Interviewer: The target is an archaeal PadR family transcriptional regulator: MPIERLKKKTREELLWPYLLKLLLIEPAYAYELRKKVNENFGWKPPLTTSYTVLYRLERKEYITGTWEKEKGRPRKYYQITDKGEDLLKEGRSYFKDLQEKLFEDLDQLI

The starting minibinder is: PRRSRRRRRARALFFSFFSALTAIFYYAKKNGNDDDAETAFEYLFGALQLAAEGDDDLGELFESFLEKLEE

Designer: All structures and binding outcomes here come from scoring predicted complexes, not from measurement.

Interviewer: What happens with the binder mutations Tyr43Glu, Gln49Arg and Glu63Tyr?

Designer: In helix 2, Tyr43 touches target Arg73, while Gln49 lies against target Tyr55 and Trp67 and hydrogen-bonds to Tyr78. In helix 3, Glu63 engages target Tyr55 and Arg56. The mutant scores far below the start, with no reliable placement, so no single mutation can be blamed.

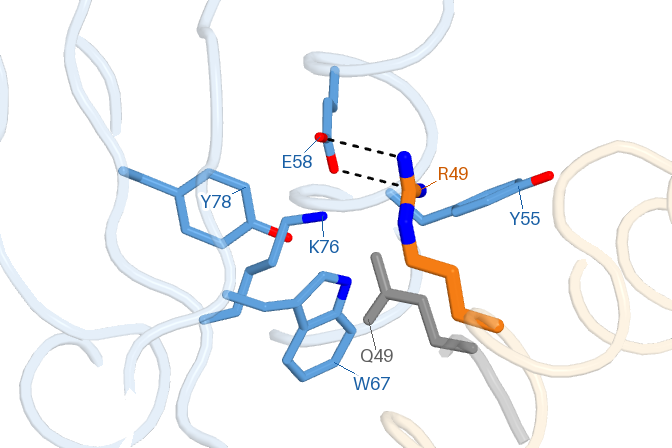
Gln49Arg near target Tyr55, Trp67 and Tyr78, with the old side chain gray, the new one orange and the target blue. These views use one predicted model apiece and draw its polar contacts as dashes; only those that persist from model to model count as bonds in the text.

Interviewer: And Phe41Asp, Phe45Trp and Glu70Ser?

Designer: The helix 2 phenylalanines cover target Leu47, Thr48, Tyr51 and Thr52; Glu70, in helix 3, pairs with target Arg56. Computed binding drops sharply, and the pose is uncertain. Burying aspartate in place of an aromatic ring is plausibly costly.

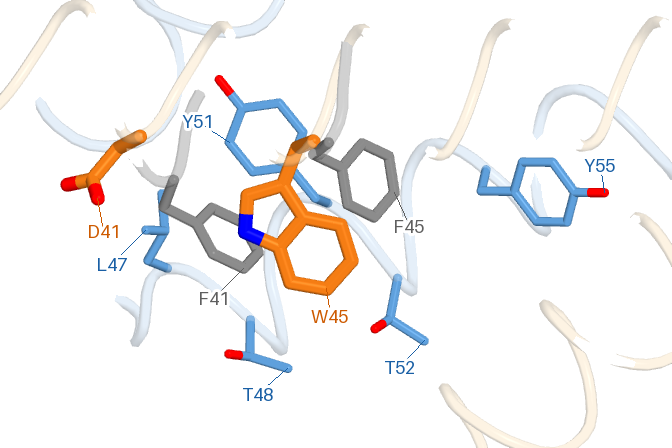
Phe45Trp and Phe41Asp beside target Leu47, Thr48 and Tyr51.

Interviewer: What about Gly46Ala with Gln49Tyr?

Designer: Gly46 only grazes target Trp67, which Gln49 also contacts. The pair is predicted to impair binding. Ala46 meets that tryptophan, and Tyr49 hydrogen-bonds to target Glu58 and Lys76 instead of Tyr78. Losing the original bond may outweigh these gains.

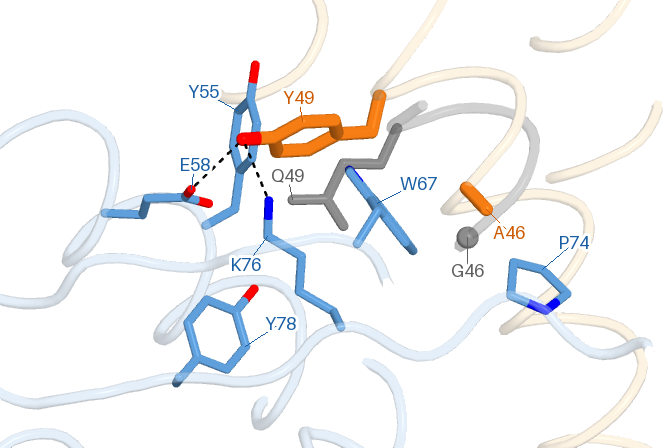
Gln49Tyr and Gly46Ala near target Glu58, Trp67 and Lys76.

Interviewer: How do Leu66Val and Glu67Asp fare in helix 3?

Designer: Leu66 rests on target Tyr55 and Arg56; Glu67 hardly reaches that arginine. The mutant scores above the start and becomes the running best. Val66 sits against target Thr52 and Tyr55, and Asp67 forms a salt bridge with Arg56. The shorter side chains may fit better together.

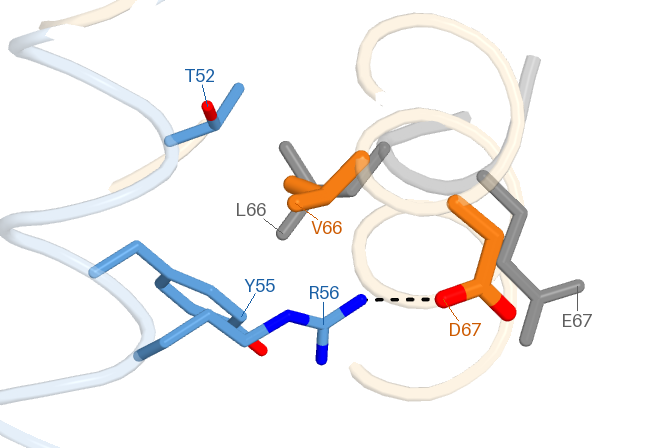
Leu66Val and Glu67Asp with target Thr52, Tyr55 and Arg56.

Interviewer: Suppose we add Glu53Lys and Glu70Lys.

Designer: Glu53, in helix 2, bonds to target Trp67 and Lys76, though it lies near the like-charged Glu58. Glu70 contacts target Thr52 and Arg56. These reversals are expected to hurt badly, and no dependable pose emerges. Both lysines would face positive charges, suggesting repulsion.

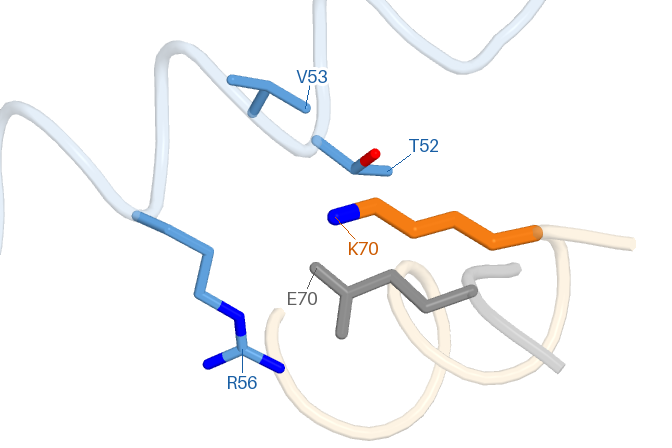
Glu70Lys, overlaid on the earlier pose, near target Thr52 and Arg56.

Interviewer: What of Asn33Glu, Glu53Asp and Glu60Val?

Designer: Asn33, in a loop, and Glu60, in helix 3, have no stable target contact; Glu53 holds target Trp67 and Lys76. Computed binding goes up, making this the running best. Glu33 gains a salt bridge to target Arg34, a hydrogen bond to Leu47's backbone, and packing against Pro46 and Leu47. Asp53 keeps the same partners and Val60 finds none, so Glu33 is the likeliest contributor, though it isn't tested alone.

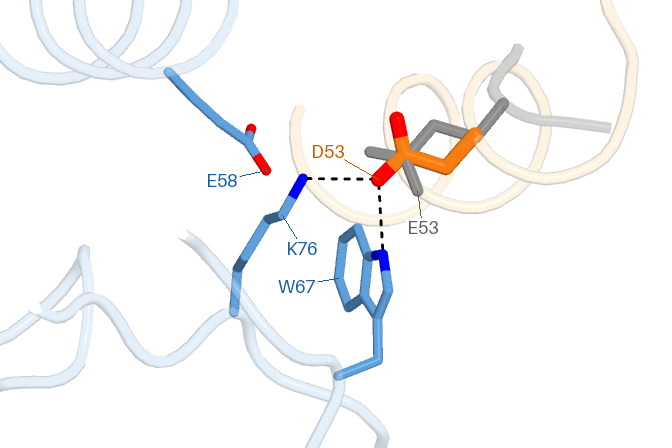
Glu53Asp among target Glu58, Trp67 and Lys76.

Interviewer: And Gln49Leu with Val66Glu?

Designer: Gln49 touches target Trp67 and bonds to Tyr78; Val66 lies on target Thr52 and Tyr55. The mutant is far inferior by the score and cannot be placed with confidence. Leucine cannot make that hydrogen bond, and glutamate puts charge into a packing site; either could matter.

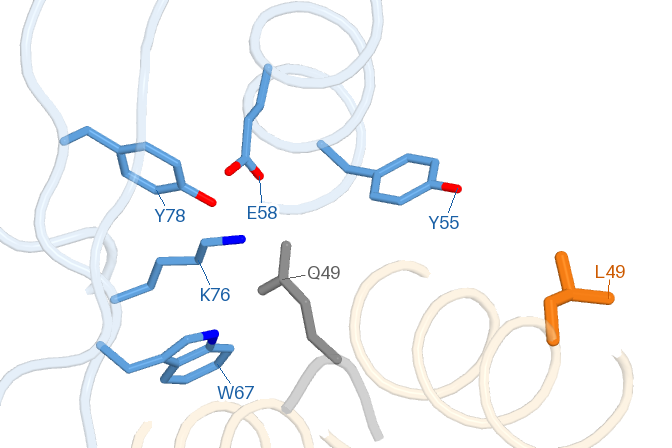
Gln49Leu, overlaid on the earlier pose, near target Trp67 and Tyr78.

Interviewer: How about Leu50Met and Glu70Trp?

Designer: Leu50, in helix 2, nestles against target Trp67 and Pro74, and Glu70 pairs with target Arg56. Computed binding falls steeply. Met50 keeps its partners, while Trp70 spreads over target Thr49, Thr52, Val53 and Arg56. Both Glu70's and Glu63's salt bridges to that arginine disappear, and the added surface apparently cannot compensate.

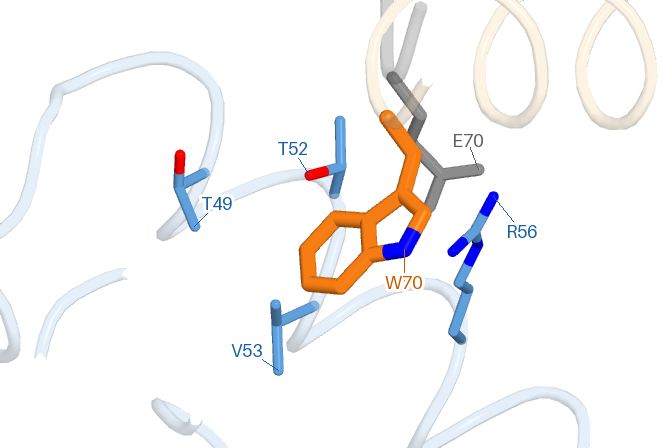
Glu70Trp against target Thr49, Thr52, Val53 and Arg56.

Interviewer: What do Ala37Gly and Asp67Trp do?

Designer: Ala37, in helix 2, brushes target Leu47; Asp67 pairs with target Arg56. They are predicted to impair binding severely. Gly37 still just brushes the leucine. The new tryptophan leans on the arginine, but the salt bridges from binder positions 63 and 67 go. Lost charge pairing may be responsible, and glycine can also loosen a helix.

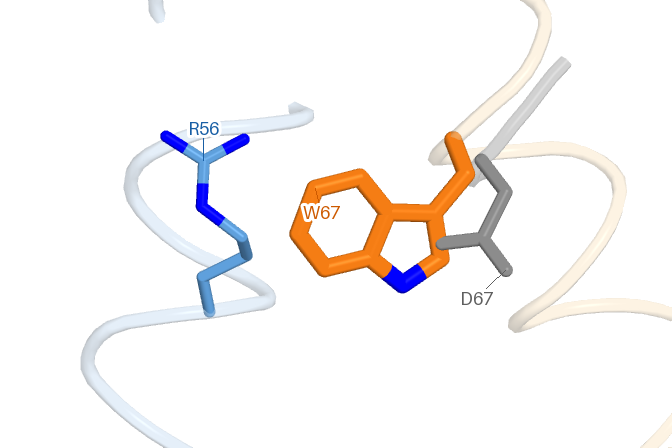
Asp67Trp beside target Arg56.

Interviewer: And Phe65Leu alone?

Designer: Phe65, in helix 3, makes no lasting target contact. The mutant scores about level with the running best and isn't kept. Leu65 also stays off the interface, probably explaining the indifference.

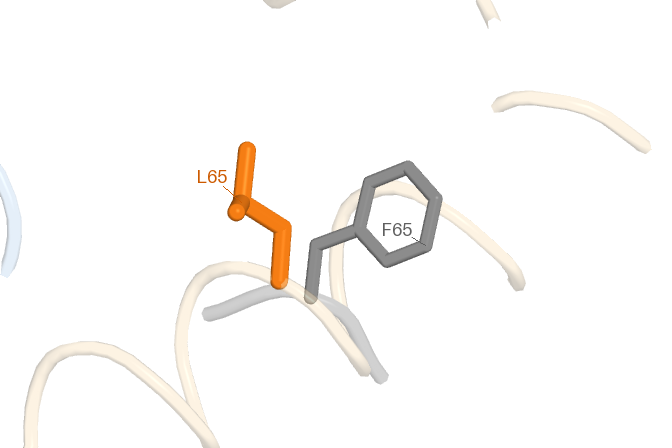
Phe65Leu, with no target residue close enough to draw.

Interviewer: What about Gly46Asp with Glu70Ser?

Designer: Gly46 skims target Trp67, and Glu70 contacts target Thr52 and Arg56. Computed binding is essentially unchanged, so the running best stays. Asp46 gains a salt bridge to target Arg73, while binder Glu42 loses its bridges to Arg73 and Arg75. Ser70 hydrogen-bonds to target Arg56. Gains and losses may cancel.

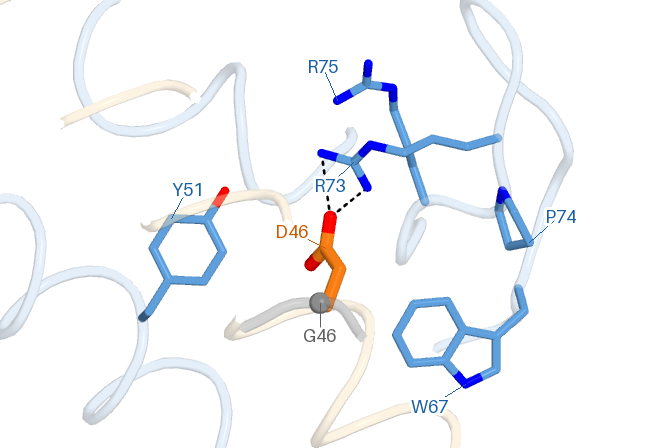
Gly46Asp near target Trp67, Arg73 and Arg75.

Interviewer: How do Glu38Gln and Asp67Tyr compare?

Designer: Glu38, in helix 2, pairs with target Arg34 and touches Leu47; Asp67 pairs with target Arg56. The mutant scores far below the running best. Gln38 retains the leucine contact and hydrogen-bonds to Arg34, while Tyr67 merely rests on Arg56. A second setback involving an aromatic at binder position 67 suggests that the acid matters there.

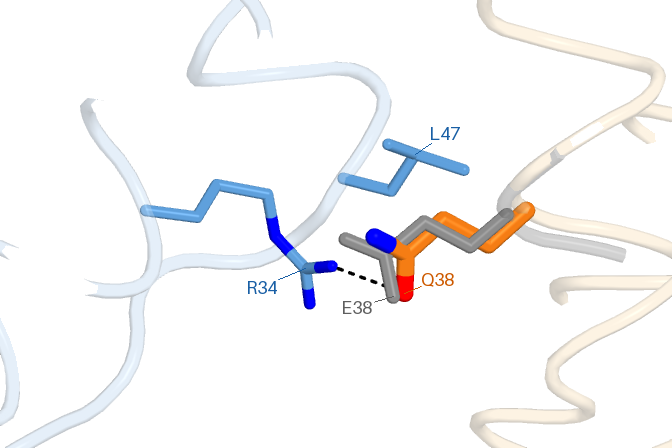
Glu38Gln beside target Arg34 and Leu47.

Interviewer: And Glu38Ile, Glu42Ile and Gly46Asp together?

Designer: Along helix 2, Glu38 meets target Arg34 and Leu47, Glu42 meets target Tyr31, Tyr51, Arg73 and Arg75, and Gly46 grazes target Trp67. The combination is expected to hurt greatly and yields no trustworthy pose. Removing two acids from beside arginines might be why.

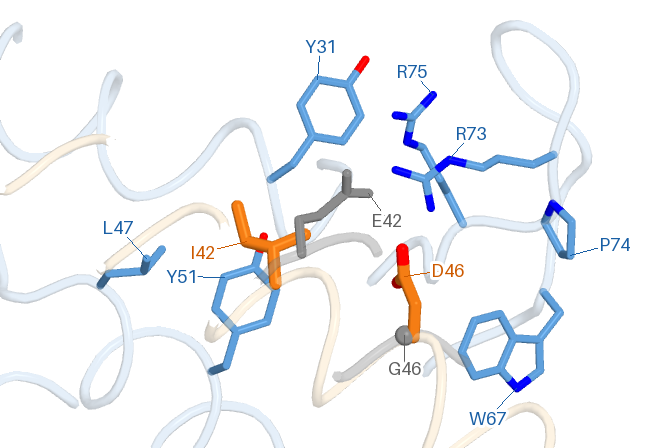
Glu42Ile and Gly46Asp, overlaid on the earlier pose, near target Tyr51, Trp67 and Arg73.

Interviewer: What does Glu70Gln do by itself?

Designer: Glu70 touches target Thr52 and pairs with Arg56. The mutant is inferior by the score. Gln70 hydrogen-bonds to both, but its charge is gone, as is Glu63's bridge to the arginine. A side chain this long may need a negative charge to earn its place.

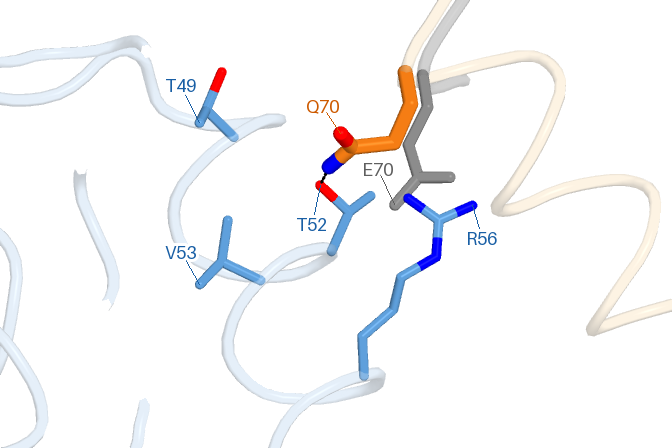
Glu70Gln near target Thr52 and Arg56.

Interviewer: And Leu50Ile?

Designer: Leu50 contacts target Trp67 and Pro74. Computed binding goes down. Ile50 misses the proline, and binder Gln49 and Asp53 lose their hydrogen bonds to target Tyr78 and Trp67, respectively. Branching nearer the backbone seems to disturb this cluster.

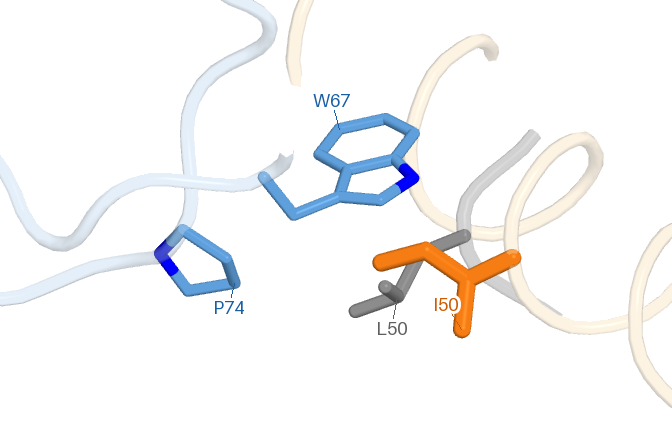
Leu50Ile beside target Trp67 and Pro74.

Interviewer: What about Glu38Ile on its own?

Designer: Glu38 pairs with target Arg34 and lies against Leu47. The mutation is predicted to improve binding and joins the running best. Ile38 keeps only the leucine contact, where a hydrophobic side chain probably fits better, especially with binder Glu33 available for the arginine. Binder Glu42 trades its salt bridges for a hydrogen bond to target Tyr51. This makes Glu42Ile the main suspect in the earlier triple mutant.

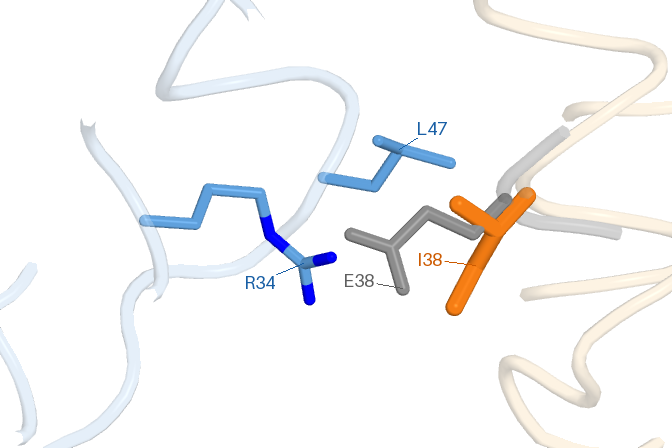
Glu38Ile beside target Arg34 and Leu47.

Interviewer: And Phe25Ser with Glu70Ala?

Designer: Phe25, in helix 1, rests on target Thr48, and Glu70 contacts target Thr52 and Arg56. The mutant scores above the running best and replaces it. Ser25 hydrogen-bonds to Thr48, Ala70 scarcely reaches the target, and Gln49 gains a bond to target Glu58. Glu63's bridge to target Arg56 goes, but Asp67's remains. Smaller side chains may allow closer seating, though their separate effects are unknown.

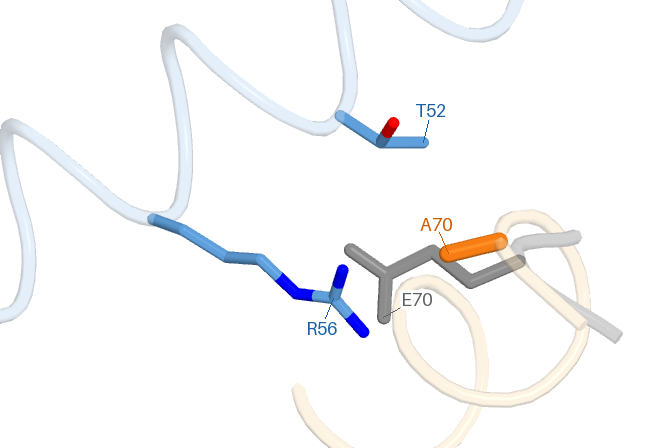
Glu70Ala near target Thr52 and Arg56.

Interviewer: Which design comes out on top?

Designer: That one, which scores far above the start and has a confidently predicted interface: PRRSRRRRRARALFFSFFSALTAISYYAKKNGEDDDAITAFEYLFGALQLAADGDDDLGVLFESFVDKLAE

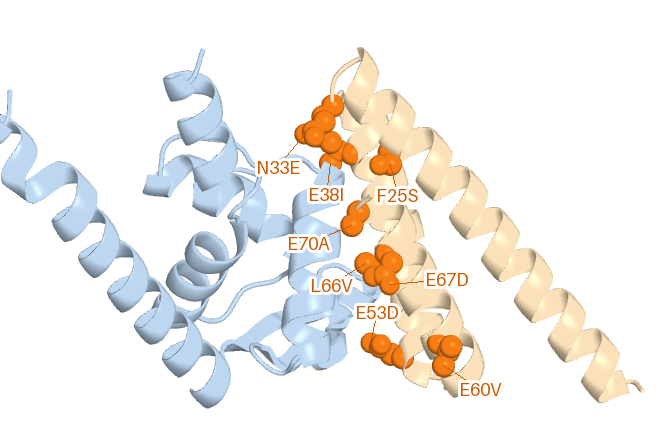
The final complex, with the target pale blue, the binder pale orange and changed side chains as orange spheres.

Interviewer: What does this target want from a binder?

Designer: The predictions favor hydrophobic packing along the target's helical surface: binder Ile38, Phe41 and Phe45 over target Leu47, Thr48 and Tyr51, and binder Phe62 and Val66 over target Tyr55 and Thr52. Around target Trp67, they favor leucine at binder position 50 and a hydrogen-bonding glutamine at 49.

Acids at binder positions 33, 53, 63 and 67 meet target Arg34, Lys76, Arg59 and Arg56, respectively, and binder Glu42 bonds to target Tyr51. Small residues appear to suit binder positions 25 and 70.

The predictions argue against isoleucine at binder position 50 and glutamine at 70. With less certainty, because the mutations come in groups, they also disfavor lysines facing the target's positive residues, aromatics at 67 or 70, and charges at packing positions 41 and 66.